# Redesigning a minibinder against a bacterial histidine kinase

The target is a bacterial histidine kinase.

Target sequence: MTDQLDARILDDVADALIYSDRAGTIARWNRASTALFGFSAAEALGQNLDLIIPEHLRAAHWKGFEAALATGAMKLAGRPTLTRALHQSGRKLYIEMTFALVRDGGGAVVGSVAMARDVTERVERERAARLAQNS

Starting binder: MSKLEKAQLKLKNLQERFKANPDMDEDVTFGERRVIMKEIVALEYKDPNSPEIKALQKELDKFIIIVKKHGEEKRAAQ

Folding the sequences together gives this model.
């Protein structure tokens, strides 16, 4: 296995890619994640996913994360989900993301991987259009 | 006590308290489950093939499923 090639592929994927262990500790943070969220890999690795989750969404996120890990199943695996996230500056983002569980060679769930895209401009444009129509 | 034995005791105590009072504050049980999960993950980093740690993880997963089902039943009954 060529670990260096795999690391380069992860880093060059155009969407943000974040892997966390079962505790929610960030163990992979690619270049697109830095572009999206602002945190360098050095700042994000080892931190909890709370780093990018708005406080009012954390309870629901962690309950869903916990349930997926415990059951080994995600009903929405692979389906984009719109949510909010925090940039390092403190501004709130709209992101579309997908999740998958990651398993070791014995089949045990060891964590989850997320892919995310910034959709803030699109969401804000659509919101502005709705308000103009309702006036 | 070892870190493994401490984590085992934390889960046992939480399971017993939940069994005695299934309506205990979900935020309290949730926070304790997260602490136990973090302890298990730390143990796995040091000893990734331990049957005892894997068993502890399975016991926590079972408890999480029980609590999830209980919460769903409560919401359905409202």
């Amino acid at each position: 296995m060529t670990d260096q090639l795999d690391a380069r592929i992860l880093d060059d994927v155009a969407d943000a890619l974040i892997y966390s262990d079962r505790a929610g500790t960030i163990a992979r943070w690619n270049r697109a994640s830095t572009a999206l969220f602002g945190f360098s890999a050095a700042e994000a690795l080892g931190q909890n996913l709370d780093l990018i989750i708005p406080e009012h969404l954390r309870a629901a996120h962690w309950k869903g994360f916990e349930a997926a890990l415990a059951t080994g199943a995600m009903k929405l695996a692979g389906r984009p989900t719109l949510t909010r996230a925090l940039h390092q500056s403190g501004r709130k983002l709209y992101i579309e993301m997908t999740f998958a569980l990651v398993r070791d060679g014995g089949g045990a769930v060891v964590g989850s991987v997320a892919m995310a895209r910034d959709v803030t401009e699109r969401v804000e444009r659509e919101r502005a259009a709705r308000l103009a129509q309702n006036s | 006590m070892s870190k493994l034995e401490k984590a085992q005791l934390k889960l046992k105590n939480l399971q017993e308290r939940f069994k005695a009072n299934p309506d205990m504050d979900e935020d309290v049980t949730f926070g304790e489950r997260r602490v136990i999960m973090k302890e298990i993950v730390a143990l796995e980093y040091k000893d990734p093939n331990s049957p005892e740690i894997k068993a502890l993880q399975k016991e926590l997963d079972k408890f999480i499923i029980i609590v999830k089902k209980h919460g769903e039943e409560k919401r359905a009954a409202q």

All structures and binding outcomes here are predictions from a modeled interface, not measurements.

## K38Y

Can tyrosine stand in for lysine in the binder's second helix? K38Y is predicted to bind far worse than the starting design. K38 rests against target A23, whereas the tyrosine version cannot be placed reliably on the target, perhaps because a rigid ring fits poorly there. The starting design remains the parent, the best so far and the basis for the next design.

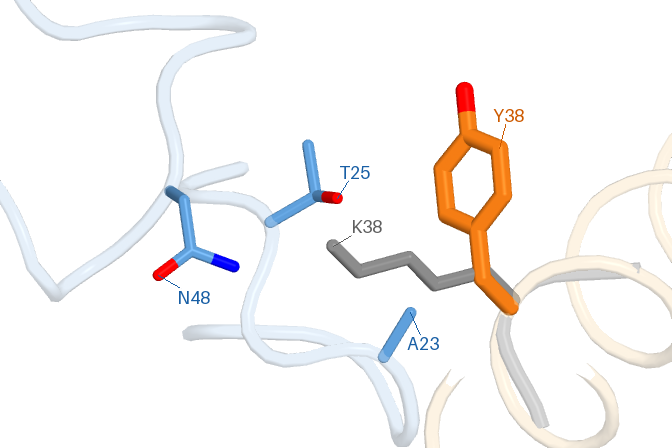
K38Y overlaid on the parent's pose, with the old side chain in gray, the new one in orange and target A23, T25 and N48 in blue. Only one of the repeated predictions is pictured each time, with dashes for its possible hydrogen bonds; the text counts only contacts that most of the models share.

## M37H

What about histidine one position earlier? M37H is predicted to bind more weakly. Histidine keeps methionine's contact with target R22 and adds a hydrogen bond to its backbone, but binder R33 and K38 stop packing against target E66 and A23, respectively. Those losses may outweigh the new bond, and the parent keeps M37.

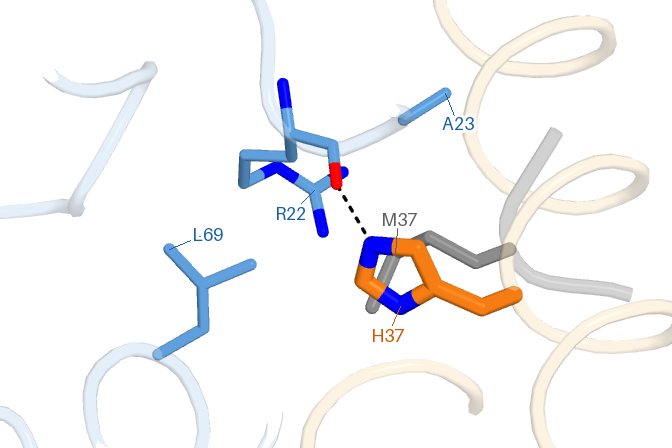
M37H beside target R22, A23 and L69.

## N13D/M37R/Y45R

What do an aspartate in helix 1 and two arginines in helix 2 do? N13D/M37R/Y45R is predicted to bind better and becomes the parent. R37 retains the contact with target R22, despite their like charges, and also reaches target L69. R45 turns a hydrogen bond with target D21 into a salt bridge, while binder R33 loses its packing against target E66. Position 13 makes no lasting contact before or after, so the arginines are the likelier contributors, though neither is tested alone.

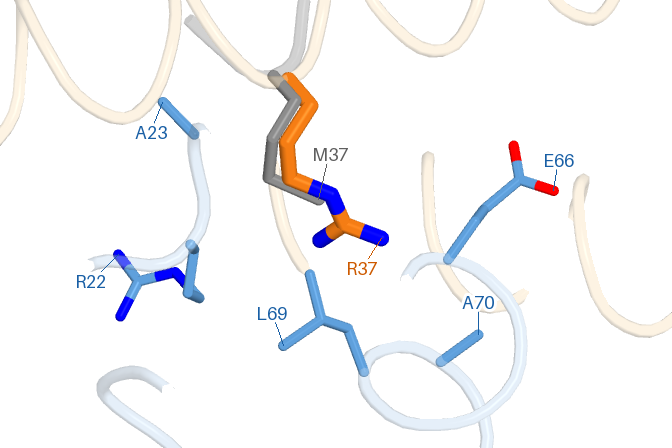
M37R among target R22, A23, E66, L69 and A70.

## I64L

Does moving a side-chain branch in helix 3 matter? I64L is predicted to bind far more weakly and is set aside. Both isomers touch target E66 and A70, and binder R33 regains its packing. However, binder I65 loses target A70 and binder K68 loses target A67, suggesting that helix 3 sits less snugly in this design.

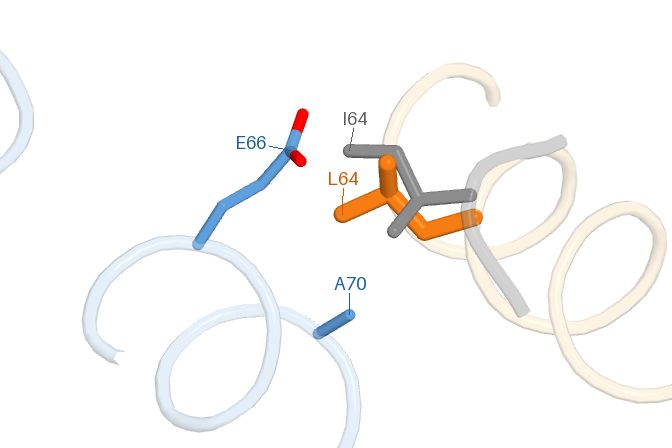
I64L next to target E66 and A70.

## K68L

How does leucine fare a turn farther along helix 3? K68L is predicted to bind about as well as the parent. Leucine lies against target A67 just as lysine does, so this contact probably relies on the carbon chain more than the charge. K68 stays.

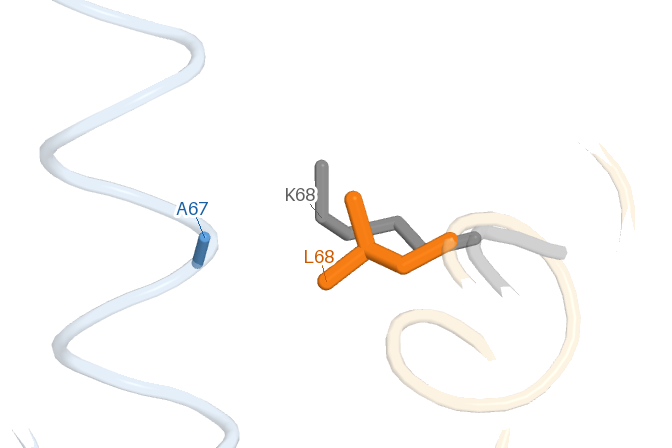
K68L with target A67.

## E44Y/I64N/K68Y

What if tyrosines enter helices 2 and 3, with asparagine at 64? E44Y/I64N/K68Y is predicted to bind much worse, with no dependable bound arrangement. In the parent, E44 forms a salt bridge with target R22, I64 meets target E66 and A70, and K68 meets target A67. Lost charge, a polar group at a packing site or added bulk could each contribute. None is kept.

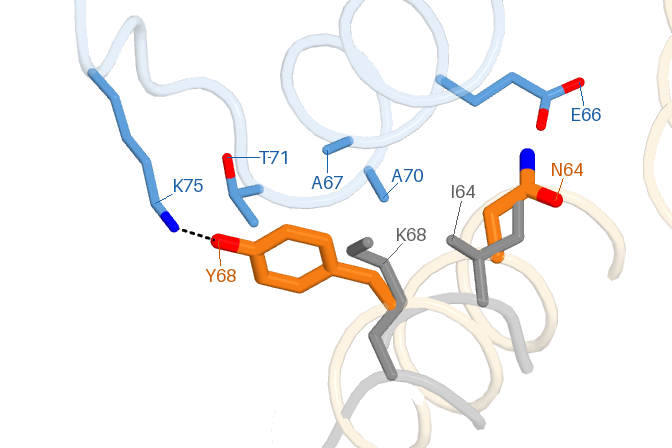
K68Y and I64N near target E66, A67, A70 and T71.

## R45Y/Q57W/I64M

Can tyrosine return to 45 alongside two replacements in helix 3? R45Y/Q57W/I64M is predicted to bind far worse, so the parent stands. The replaced residues supply a salt bridge to target D21, a hydrogen bond to target R22 and packing against target E66 and A70, respectively. Tryptophan may be too large for glutamine's place, but the new complex is too uncertain to single out a cause.

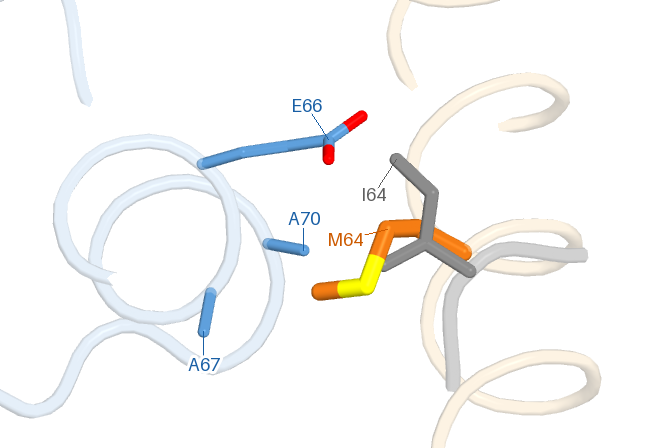
I64M facing target E66, A67 and A70.

## R34Y/R37W/K68L

What happens when aromatics replace two helix 2 arginines, together with leucine at 68? R34Y/R37W/K68L is predicted to bind much more weakly, finds no convincing fit and is dropped. The parent's R34 hydrogen-bonds to target N48, pairs with target D50 and leans on target W62, while its R37 lies along target R22 and L69. Since K68L alone makes little difference, suspicion falls on the aromatics.

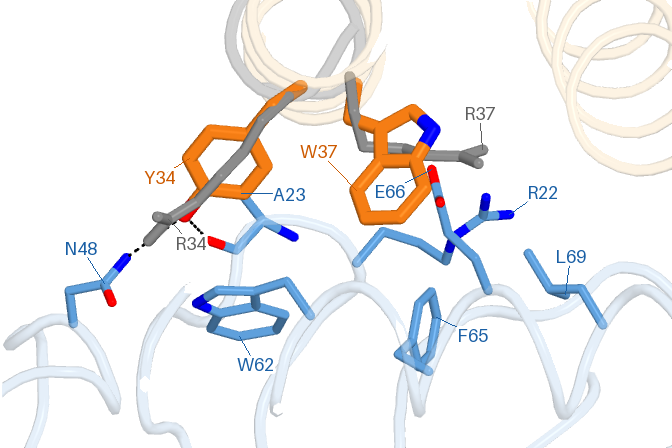
R37W and R34Y amid target R22, N48, W62, E66 and L69.

## R37F

How does phenylalanine at 37 do on its own? R37F is predicted to bind far worse, and R37 stays. Arginine's contacts with target R22 and L69 give way to a complex with no well-defined geometry. Taken with the histidine and tryptophan designs, this suggests that the site suits long, flexible chains such as methionine and arginine better than rings.

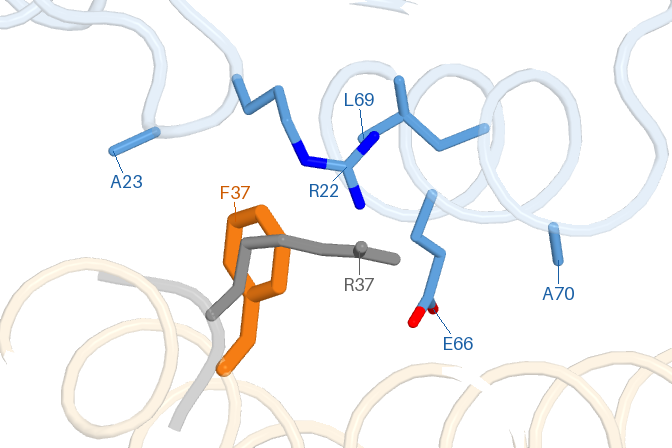
R37F with target R22, A23, E66, L69 and A70.

## R33A

What comes of trimming R33 in helix 2 to alanine? R33A is predicted to bind more tightly and is carried forward. The salt bridge to target E66 disappears, and alanine makes no persistent contact. Elsewhere, binder E26 gains packing and a salt bridge with target K63, and binder R34 trades its salt bridge with target D50 for a hydrogen bond to the backbone of target A23. Binder F30 and Q57 lose packing against target W62 and R22, respectively. The benefit seems indirect, perhaps because the smaller residue lets the interface settle differently.

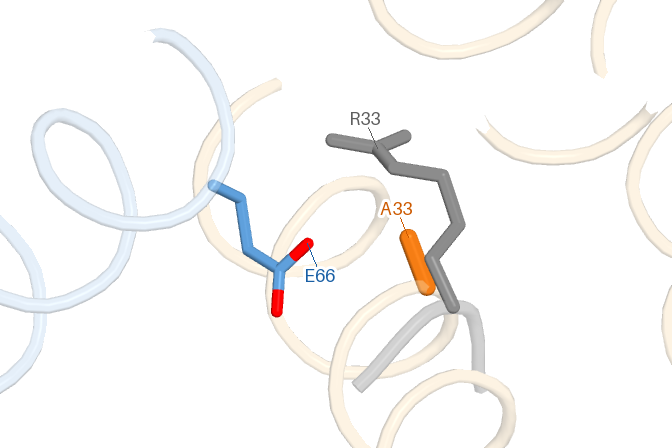
R33A opposite target E66.

## E44L/Q57M/I65K

Can two polar positions turn nonpolar while a helix 3 isoleucine takes on a charge? E44L/Q57M/I65K is predicted to bind far more weakly, with no trustworthy placement, and is discarded. Leucine and methionine cannot reproduce the salt bridge and hydrogen bond that E44 and Q57 offer target R22. Lysine also puts a charge where I65 touches the target's nonpolar A70. Any of these could matter.

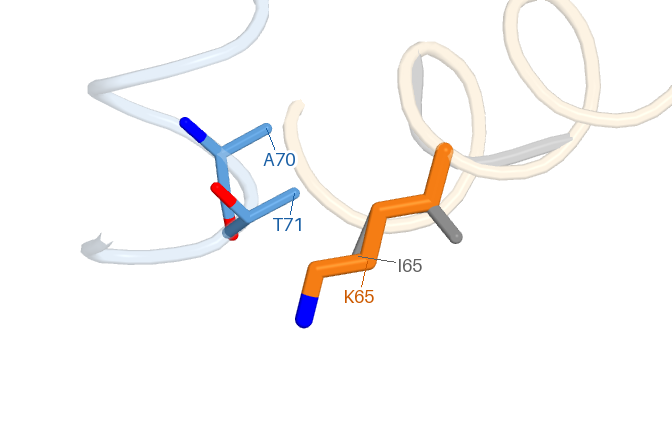
I65K overlaid on the parent's pose, near target A70 and T71.

## K38L/V41K/D61V

What if charges are redistributed across helices 2 and 3? K38L/V41K/D61V is predicted to bind much worse, leaving the parent unchanged. Binder K38 and D61 originally touch target A23 and A70, respectively, and V41 nestles against target R22 and A23. A lysine at 41 might crowd or repel that arginine, though the new contacts are unresolved and the three effects cannot be separated.

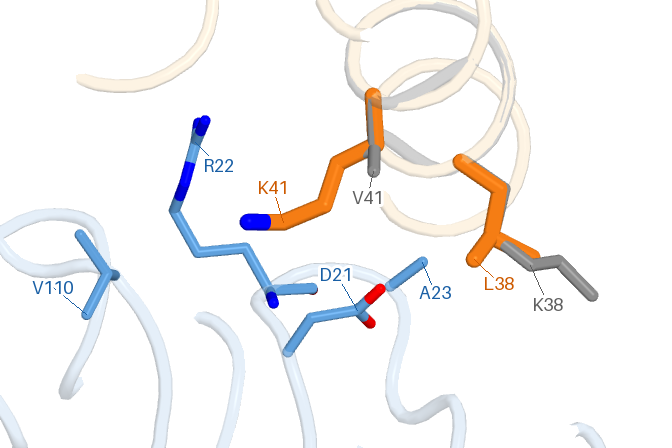
V41K and K38L overlaid on the parent's pose, by target D21, R22 and A23.

## T29S/R45Y/I64L

How do serine at 29 and tyrosine at 45, both in helix 2, combine with leucine at 64? T29S/R45Y/I64L is predicted to bind better and becomes the parent. Neither threonine nor serine at 29 holds a target contact. Y45 hydrogen-bonds to target D21 in place of the salt bridge, and L64 keeps target A70 but leaves E66.

Meanwhile, binder F30 gains target A67, binder R34 gains target E66, and binder R75 is no longer near the like-charged target K63. These shifts may explain the gain, but no single replacement can claim it. I64L alone does badly in an earlier parent, so its effect appears to depend on the surrounding sequence.

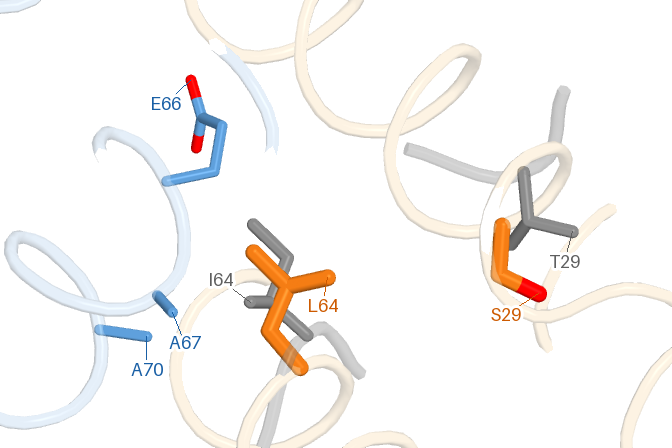
I64L and T29S, shown with target E66, A67 and A70.

## R34W/R37D/E44W

Can helix 2 take two tryptophans and a charge reversal? R34W/R37D/E44W is predicted to bind far worse, lacks a credible docked position and is not kept. In the parent, R34 engages target A23, W62 and E66, R37 now has a salt bridge with target E66, and E44 has one with target R22. The replacements can form neither bridge, and aspartate may repel the target's glutamate.

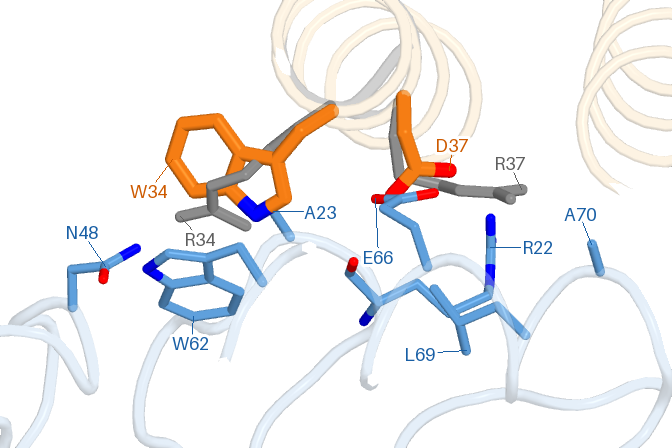
R34W and R37D overlaid on the parent's pose, among target R22, A23, W62, E66 and L69.

## R34M

Is a long, uncharged side chain enough at 34? R34M is predicted to bind much more weakly, with no clear binding mode, so R34 remains. Methionine could in principle mimic arginine's packing against target W62 and E66, but its side chain cannot donate the hydrogen bond to the backbone of target A23. Arginine's polar tip therefore seems important.

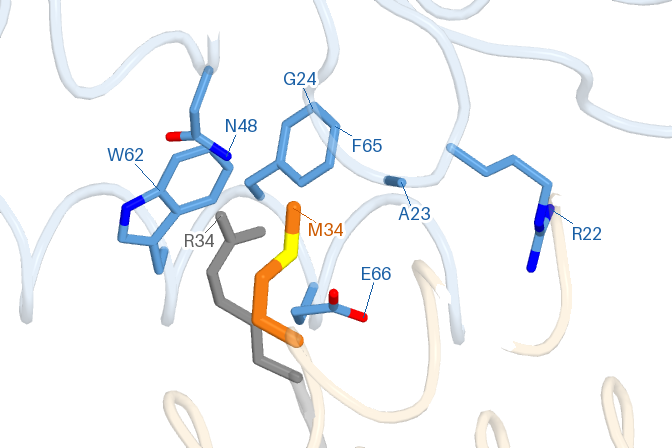
R34M surrounded by target A23, N48, W62 and E66.

## V41Y/D61Y/K68G

What about tyrosines at 41 and 61, with glycine at 68? V41Y/D61Y/K68G is predicted to bind far worse and is left behind, its position on the target uncertain. The rings may not fit where V41 meets target R22 and A23 and where D61 meets target A70. Glycine removes the side chain touching target A67 and could also loosen helix 3.

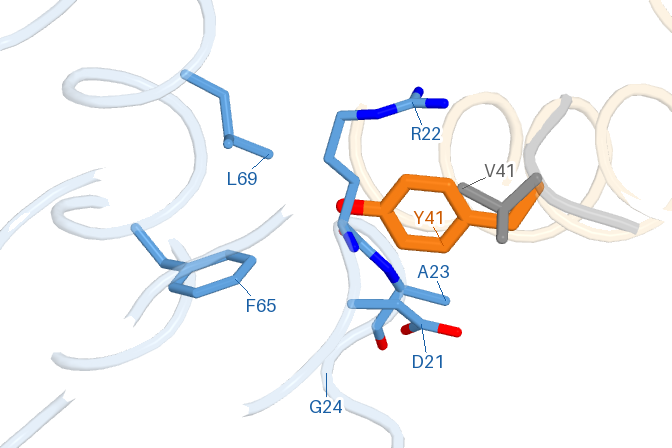
V41Y overlaid on the parent's pose, near target D21, R22, A23, F65 and L69.

## D27E/Q57M/L64V

What follows from a longer acid in helix 2, plus methionine and valine in helix 3? D27E/Q57M/L64V is predicted to bind worse, and the parent is retained. E27 touches target A59 instead of pairing with target K63, and M57 only grazes target R22, where glutamine makes a hydrogen bond. V64 contacts target E66 as well as A70.

Binder E26 and F30 also lose some packing, R34 loses its hydrogen bond to the target backbone, and R75 again approaches target K63. The lost polar contacts are a plausible cause, though no replacement is isolated.

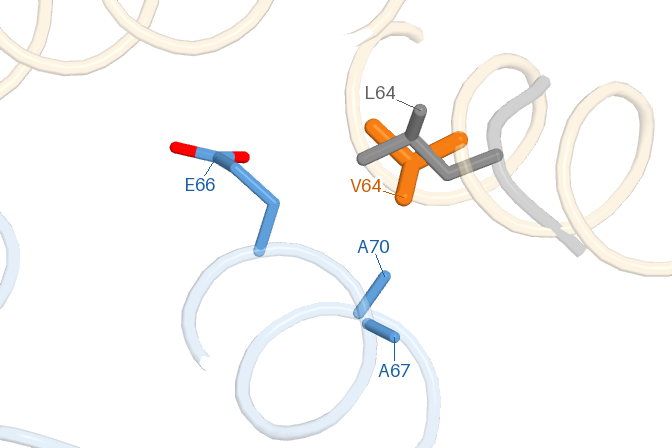
L64V alongside target E66, A67 and A70.

## N13D/T29S/R33A/M37R/I64L

The best design overall carries these five replacements, with position 45 back at its original tyrosine. It is predicted to bind far more tightly than the starting design, and its interface is modeled with confidence.

Final binder: MSKLEKAQLKLKDLQERFKANPDMDEDVSFGEARVIRKEIVALEYKDPNSPEIKALQKELDKFLIIVKKHGEEKRAAQ

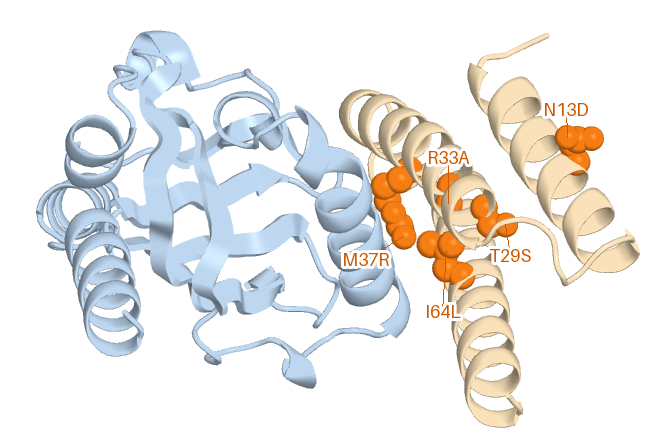
The final complex, with the target in pale blue, the binder in pale orange and side chains that differ from the start as orange spheres.

## What this target wants from a binder

At the target's D21–A23 loop, the predictions favor polar partners around compact packing. Binder E44 and Q57 give target R22 an acid and a hydrogen-bond partner, Y45 bonds to target D21 (arginine also serves), and V41 and K38 cover target A23.

Between that loop and the target's helix, they favor arginines at binder positions 34 and 37, which combine long packing surfaces with polar tips, and a small alanine at 33. Along the target's helix, binder acids E26 and D27 pair with target K63, and the ring of binder F30 spans target K63, E66 and A67. Binder D61, L64, I65 and K68 present carbon surfaces to target A70 and A67, with lysine or leucine acceptable at 68 and the choice at 64 dependent on context.

The predictions argue most directly against rings at binder positions 37 and 38 and methionine at 34. More tentatively, since the evidence comes from combined replacements, they disfavor bulk or charge at 41 and removing the polar partners of target R22 and K63.